Designing a nanobody against a DUF4936 domain protein

The surface this nanobody covers is mostly helical, a stretch rich in glutamates with a tryptophan and small alanines among them, bordered by strand and loop residues. It belongs to a DUF4936 domain-containing protein from Betaproteobacteria, and the sequence shown may be just one domain of that protein. All structures here are computed, and every effect on binding comes from a model's assessment of the predicted interface, with nothing measured.

Target sequence: MPCSYYIYYRVDLATAAASEARIRELLTAVLKTTGVRGRLMKKRNEPNLWMEVYENVANEAKFEWELAEAVEHLKVQELLLPGTPRHIECFQPQ

Starting nanobody sequence: DVQLQASGGGSVQAGGSLRLSCVASQNINSFRWMGWYRQVPGSQRERVALIAGDTPLYAGSVEGRFTISRDNAKNSIYLQMNNLKPEDSAVYYCRALLDRSYWGQGTQVTVSS

Co-folded model of the target and the binder:
Amino acid sequence: MPCSYYIYYRVDLATAAASEARIRELLTAVLKTTGVRGRLMKKRNEPNLWMEVYENVANEAKFEWELAEAVEHLKVQELLLPGTPRHIECFQPQ
Amino acid sequence: DVQLQASGGGSVQAGGSLRLSCVASQNINSFRWMGWYRQVPGSQRERVALIAGDTPLYAGSVEGRFTISRDNAKNSIYLQMNNLKPEDSAVYYCRALLDRSYWGQGTQVTVSS
Repeated sequence: MPCSYYIYYRVDLATAAASEARIRELLTAVLKTTGVRGRLMKKRNEPNLWMEVYENVANEAKFEWELAEAVEHLKVQELLLPGTPRHIECFQPQ
Repeated sequence: DVQLQASGGGSVQAGGSLRLSCVASQNINSFRWMGWYRQVPGSQRERVALIAGDTPLYAGSVEGRFTISRDNAKNSIYLQMNNLKPEDSAVYYCRALLDRSYWGQGTQVTVSS
């Protein structure tokens, strides 16, 4: 069964425009290496909470490996509000 | 606070074998995956193998020669390296993914002709 990934974290609003550009580079890199098109969403009324959504991922191991490489290369962890995590949740249709 | 301790490196002649170990400071079931990377001075760190649950994945250059495995009871993963070649010489690092990547310190593998 394909898994859908919901990845969320808090960013530093002081650098939000640059951070958004970097996340869009991440989405592009992941699409290129995995064929999976991601989306960036932001929580209504909570503008520093962002979510990447990648749906219907067939090869989870390859996807997670490629995502981790892109996250490392683009230094995505540096965009996060200090001391806060990047959460990764994977959901399957029933 | 996640700590990873890699060991098992050493010197071996081409065609030989080595087994690397990586021990985590916490239960490895909590990680999304663990894996091995290697780096030659002056080059970028390159992927070697990963294990996610029971599913291994390998770089093409090591497939058929290397085997990654895990032992949950010992909070460890292993890399069995067979038919070693001089181009396998590198510092090997283990990596675990949870909320972020955690990296072990390297262990040197040297394969002489």

Residues are numbered sequentially along each chain, without an antibody numbering scheme. At the start, the nanobody meets the target through its three binding loops, CDR1, CDR2 and CDR3, and through framework residues Tyr37 and Arg47. Every substitution is in the nanobody, and each design is built on and compared with the running best, initially the starting sequence.

What does tyrosine in place of Leu97 do in CDR3? It brings a predicted gain. The leucine only grazes the target's Glu64, whereas the tyrosine rests against the target's Ile88, in a strand. A broad aromatic ring plausibly covers that hydrophobic side chain better than leucine can. This design becomes the running best.

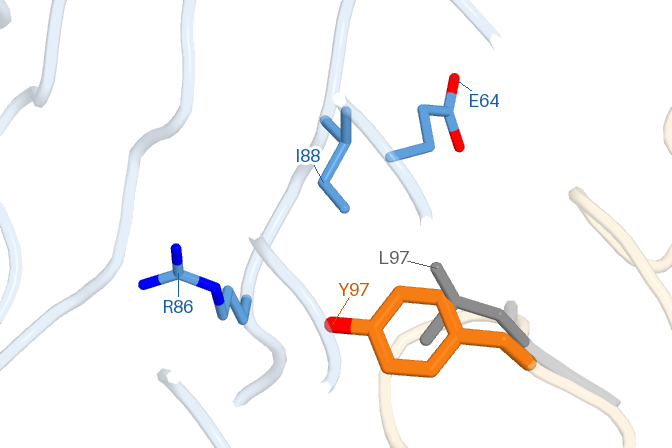
Tyrosine in place of Leu97 near the target's Glu64, Arg86 and Ile88, with the old side chain gray, the new one orange and target residues blue. In every panel, a dashed line is a polar contact in that particular model; the discussion ignores those that don't recur across predictions.

How does lysine in place of Arg32, in CDR1, fare? The predicted loss is large. Arginine forms a salt bridge with the target's Glu64, hydrogen bonds to the backbone of its Ile88 and lies against that residue. With lysine, the model cannot place the nanobody with confidence. Charge alone seems insufficient, perhaps because lysine lacks arginine's flat, multi-donor guanidinium group.

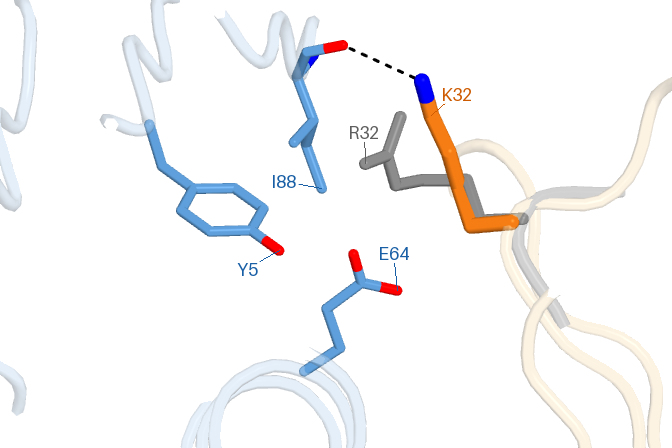
Lysine in place of Arg32, with the target's Tyr5, Glu64 and Ile88.

What follows from asparagine in place of Asp99, in CDR3? Predicted binding is essentially unchanged. Aspartate leans on the target's Pro85, while the similarly shaped but neutral asparagine has a backbone hydrogen bond to the target's Gln77. The exchange appears to be an even one, and the running best keeps its aspartate.

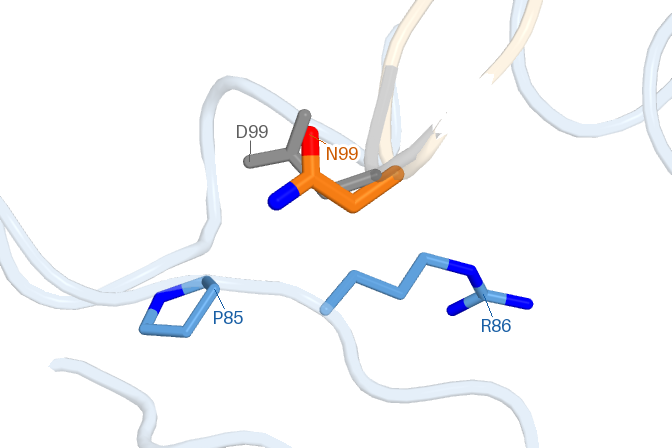
Asparagine in place of Asp99, beside the target's Pro85 and Arg86.

And methionine in place of Ala52, in CDR2, together with asparagine in place of Asp99? The pair gives a predicted gain. Alanine has no lasting contact with the target, but methionine reaches Glu60, Ala61 and Glu64 on the target's helix. Asn99 again trades the target's Pro85 for the backbone bond to Gln77. Since that substitution alone makes little difference, methionine probably supplies the gain, its long, flexible chain covering surface that alanine cannot reach. Both substitutions join Tyr97 in the running best.

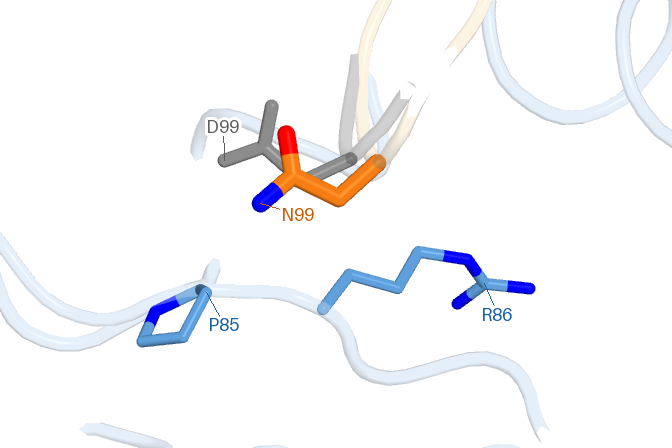
Asparagine in place of Asp99, with the target's Pro85 and Arg86.

What about isoleucine in place of Leu57, in CDR2, with alanine in place of Ser101, in CDR3? The result is a predicted loss. Isoleucine touches the same target residues as leucine, Ala61, Lys62 and Trp65, and alanine gives up only serine's faint contact with the target's Glu72. These contacts do little to explain the loss, and either substitution could be responsible.

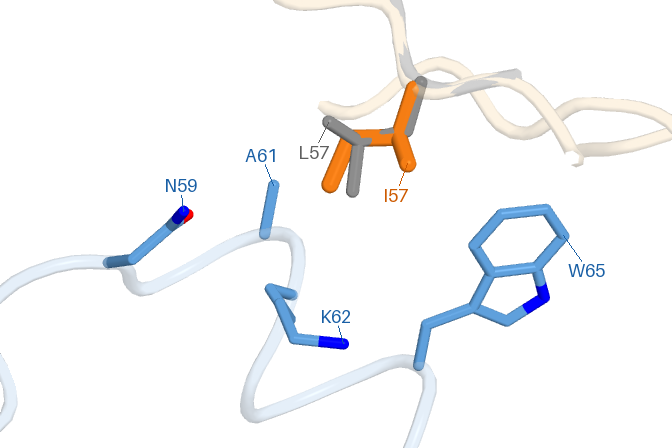
Isoleucine in place of Leu57, among the target's Asn59, Ala61, Lys62 and Trp65.

How does the model respond to glycine in place of Leu57? It predicts a large loss. Leucine's packing against the target's Ala61, Lys62 and Trp65 dwindles to a brush with Trp65. Removing the side chain presumably uncovers this hydrophobic patch, and glycine may also loosen the loop.

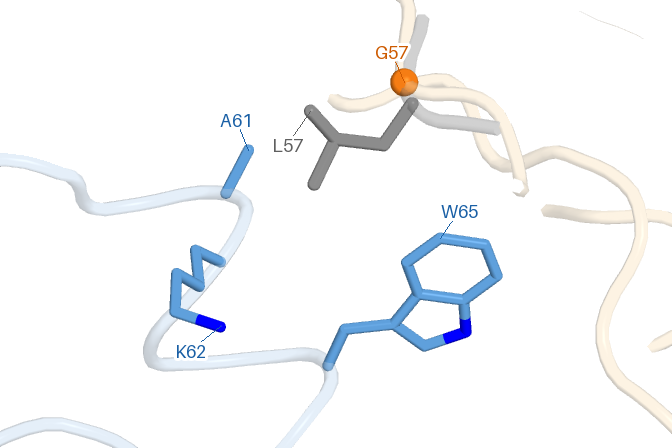
Glycine in place of Leu57, facing the target's Ala61, Lys62 and Trp65.

What happens in CDR3 with glutamine in place of Tyr97 and proline in place of Arg100? A loss is predicted. In the running best, Tyr97 lies against the target's Ala68 and Ile88, and Arg100 against its Gln77, but neither replacement keeps a stable contact. Elsewhere, the nanobody's Tyr37 loses its hydrogen bonds to the target's Trp65 and Glu69, and the nanobody's Trp33 leaves Trp65 to pack against and hydrogen bond with Glu64. A new hydrogen bond from the nanobody's Arg32 to the target's Tyr5 evidently does not compensate. The missing ring, proline's backbone restriction, or both may be unsettling the interface.

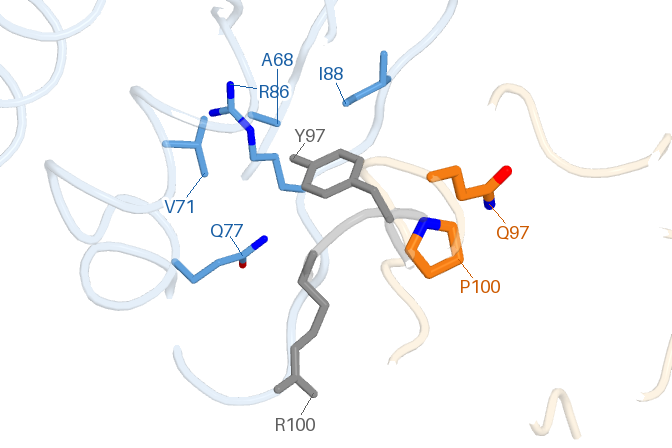
Glutamine in place of Tyr97 and proline in place of Arg100, with the target's Ala68, Val71, Gln77, Arg86 and Ile88.

Where do tyrosine in place of Arg32 and aspartate in place of Ser101 lead? They lead to a large predicted loss. No reliable arrangement of the complex emerges, so the new contacts are unknown. Tyrosine cannot reproduce arginine's salt bridge with the target's Glu64, and aspartate puts a negative charge where serine skims the target's Glu72. Either could hurt on so acidic a surface.

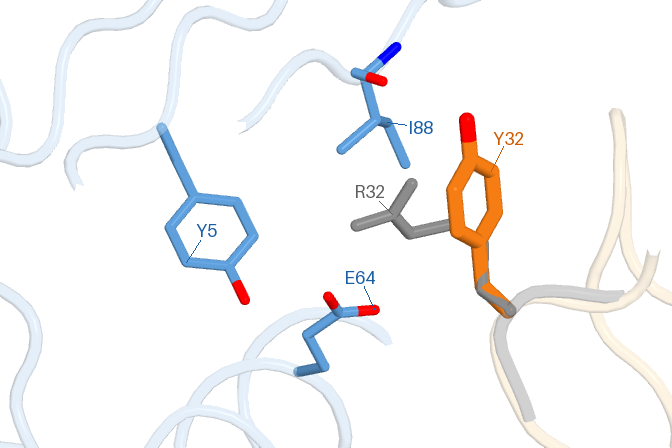
Tyrosine in place of Arg32, laid onto the earlier design's pose, with the target's Tyr5, Glu64 and Ile88.

What comes of lysine in place of Arg32 alongside leucine in place of Asn99? Predicted binding suffers a large loss. Lysine keeps the salt bridge to the target's Glu64 but lacks arginine's packing on Ile88. Leucine loses the backbone bond to the target's Gln77 and only brushes that residue, Pro85 and Arg86. Lysine alone is already costly in an earlier design, so it may account for much of this, although leucine's share is unknown.

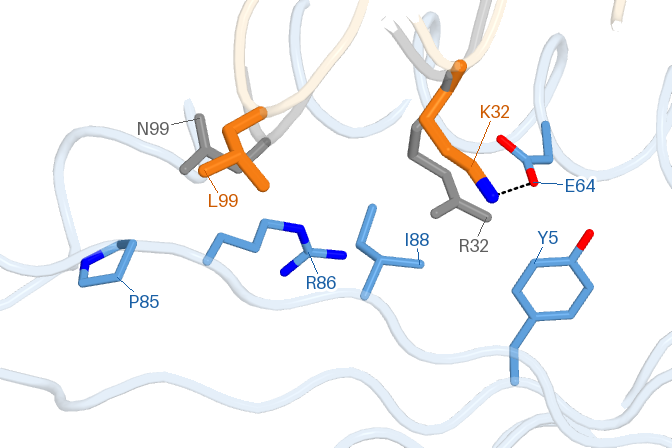
Lysine in place of Arg32 and leucine in place of Asn99, with the target's Tyr5, Glu64, Pro85, Arg86 and Ile88.

What is the effect of threonine in place of Arg32? This single substitution causes a large predicted loss. Short and uncharged, threonine scarcely reaches the target's Glu64, and both the salt bridge and the packing on Ile88 disappear. The nanobody's Trp33 picks up a contact with Glu64, apparently to little avail. The position seems to need arginine's combination of charge, reach and shape.

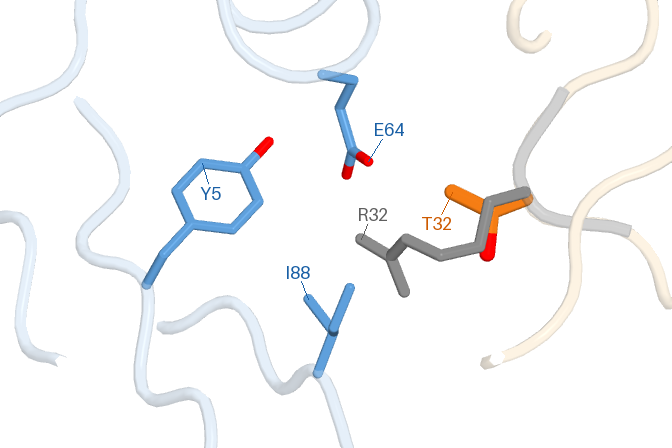
Threonine in place of Arg32, near the target's Tyr5, Glu64 and Ile88.

How do methionine in place of Leu98 and alanine in place of Asn99 work out in CDR3? Together they produce a predicted loss. Methionine, like leucine, just touches the target's Ile88. Alanine retains the hydrogen bond to the target's Gln77, which uses the nanobody's backbone. The contacts leave this outcome unexplained.

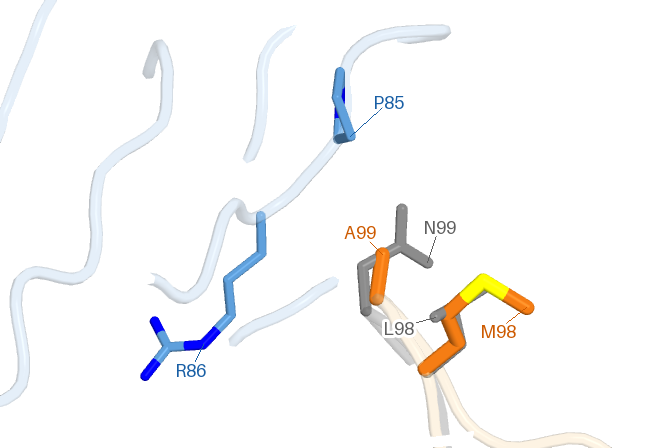
Methionine in place of Leu98 and alanine in place of Asn99, with the target's Pro85 and Arg86.

What does asparagine in place of Trp33 do in CDR1? The model predicts a large loss. Tryptophan lies against the target's Trp65 and Ala68, and with asparagine the nanobody has no dependable placement. A small polar amide is probably a poor substitute for a wide ring on this nonpolar part of the helix.

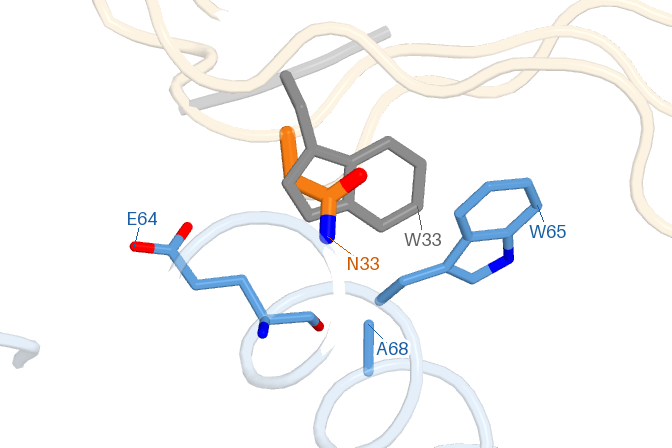
Asparagine in place of Trp33, opposite the target's Glu64, Trp65 and Ala68.

What if the nanobody has asparagine in place of Arg32 and histidine in place of Leu57? A large predicted loss follows. The original residues hold the target's Glu64 and Ile88 on one side and its Ala61, Lys62 and Trp65 on the other, while the variant's position on the target is uncertain. Asparagine removes a charge and histidine brings a polar ring to a hydrophobic contact, but their effects cannot be separated.

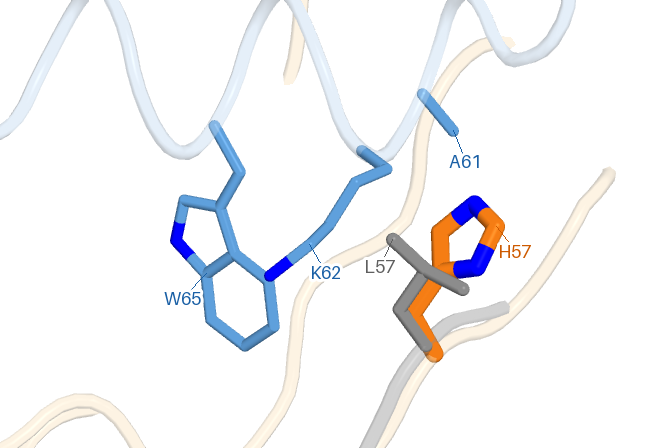
Histidine in place of Leu57, laid onto the earlier design's pose, with the target's Ala61, Lys62 and Trp65.

And isoleucine in place of Trp33, combined with alanine in place of Leu57? Here too the predicted loss is large. Both original side chains press on the target's Trp65, and with the smaller pair the model settles on no trustworthy complex. Both replacements are nonpolar, which suggests that size and shape also matter at one or both positions.

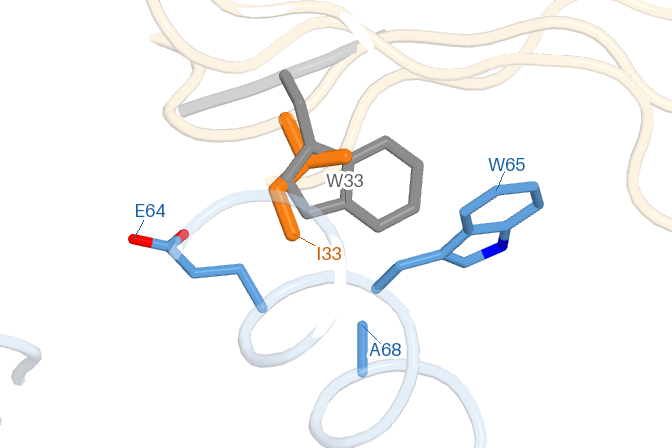
Isoleucine in place of Trp33, with the target's Glu64, Trp65 and Ala68.

How does a design with tyrosine in place of Leu57 and threonine in place of Ser101 compare? It shows a large predicted loss. Tyrosine keeps the target's Ala61 and Trp65 but loses Lys62, while threonine, like serine, grazes the target's Glu72. The bulkier ring may fit poorly, though this modest contact change does not establish why the loss is so great.

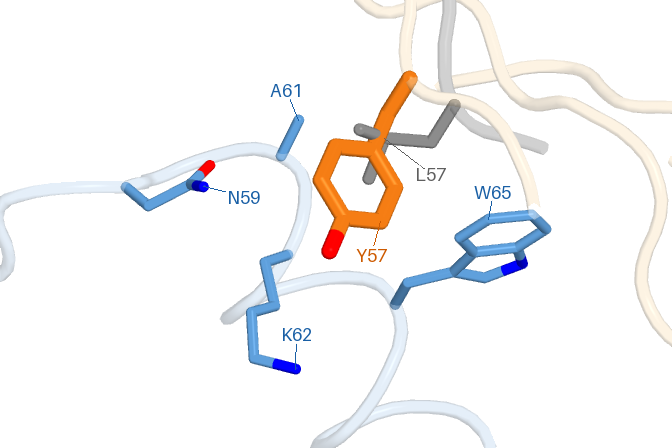
Tyrosine in place of Leu57, among the target's Asn59, Ala61, Lys62 and Trp65.

What results from histidine in place of Leu50, in CDR2, and lysine in place of Asn99? The prediction is a loss. Histidine keeps leucine's contact with the target's Trp65 and adds Ala61, which the nanobody's Thr55 now touches too. Lysine keeps the backbone bond to the target's Gln77 and adds packing on Pro85. Extra contacts thus need not help. Burying a polar histidine could be costly, but lysine may also contribute.

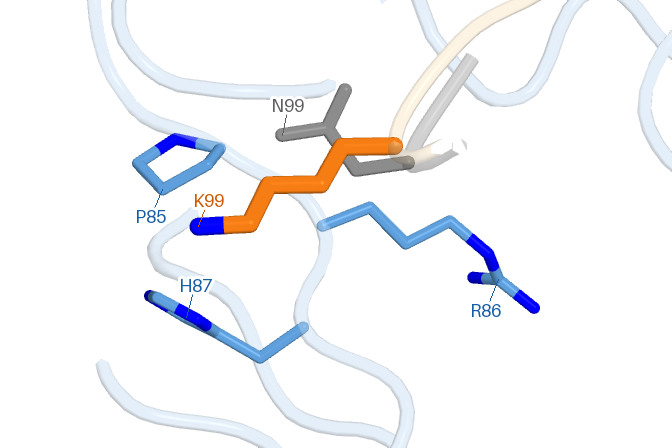
Lysine in place of Asn99, beside the target's Pro85, Arg86 and His87.

The best design overall carries methionine in place of Ala52, tyrosine in place of Leu97 and asparagine in place of Asp99. It shows a large predicted gain over the start, and its interface is modelled with confidence.

Final nanobody sequence: DVQLQASGGGSVQAGGSLRLSCVASQNINSFRWMGWYRQVPGSQRERVALIMGDTPLYAGSVEGRFTISRDNAKNSIYLQMNNLKPEDSAVYYCRAYLNRSYWGQGTQVTVSS

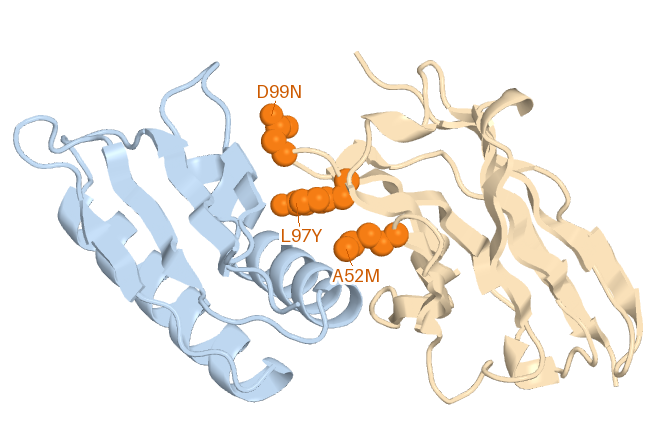
The whole final complex, with the target pale blue, the nanobody pale orange and the side chains that differ from the start as orange spheres.

For this target, the predictions favor nonpolar cover around its Trp65, with positive charges meeting the surrounding glutamates. On the nanobody, that means arginine at 32 to span the target's Glu64 and Ile88, a large aromatic tryptophan at 33, and leucine at 57. The gains point to tyrosine at 97, over the target's Ala68 and Ile88, and probably methionine at 52, along the helix. Position 99 accepts aspartate or asparagine about equally.

The favored design also keeps Leu50 against the target's Trp65 and Arg100 against its Gln77, each changed only in a pair. Its Tyr37 hydrogen bonds to the target's Trp65 and Glu69, its Arg47 pairs with Glu66, and its Arg95 with Glu69 and Glu72, although no substitution tests these three. The predictions argue against replacing Arg32, even with lysine, against shrinking Trp33 or Leu57, and against assuming that more contacts make a better fit.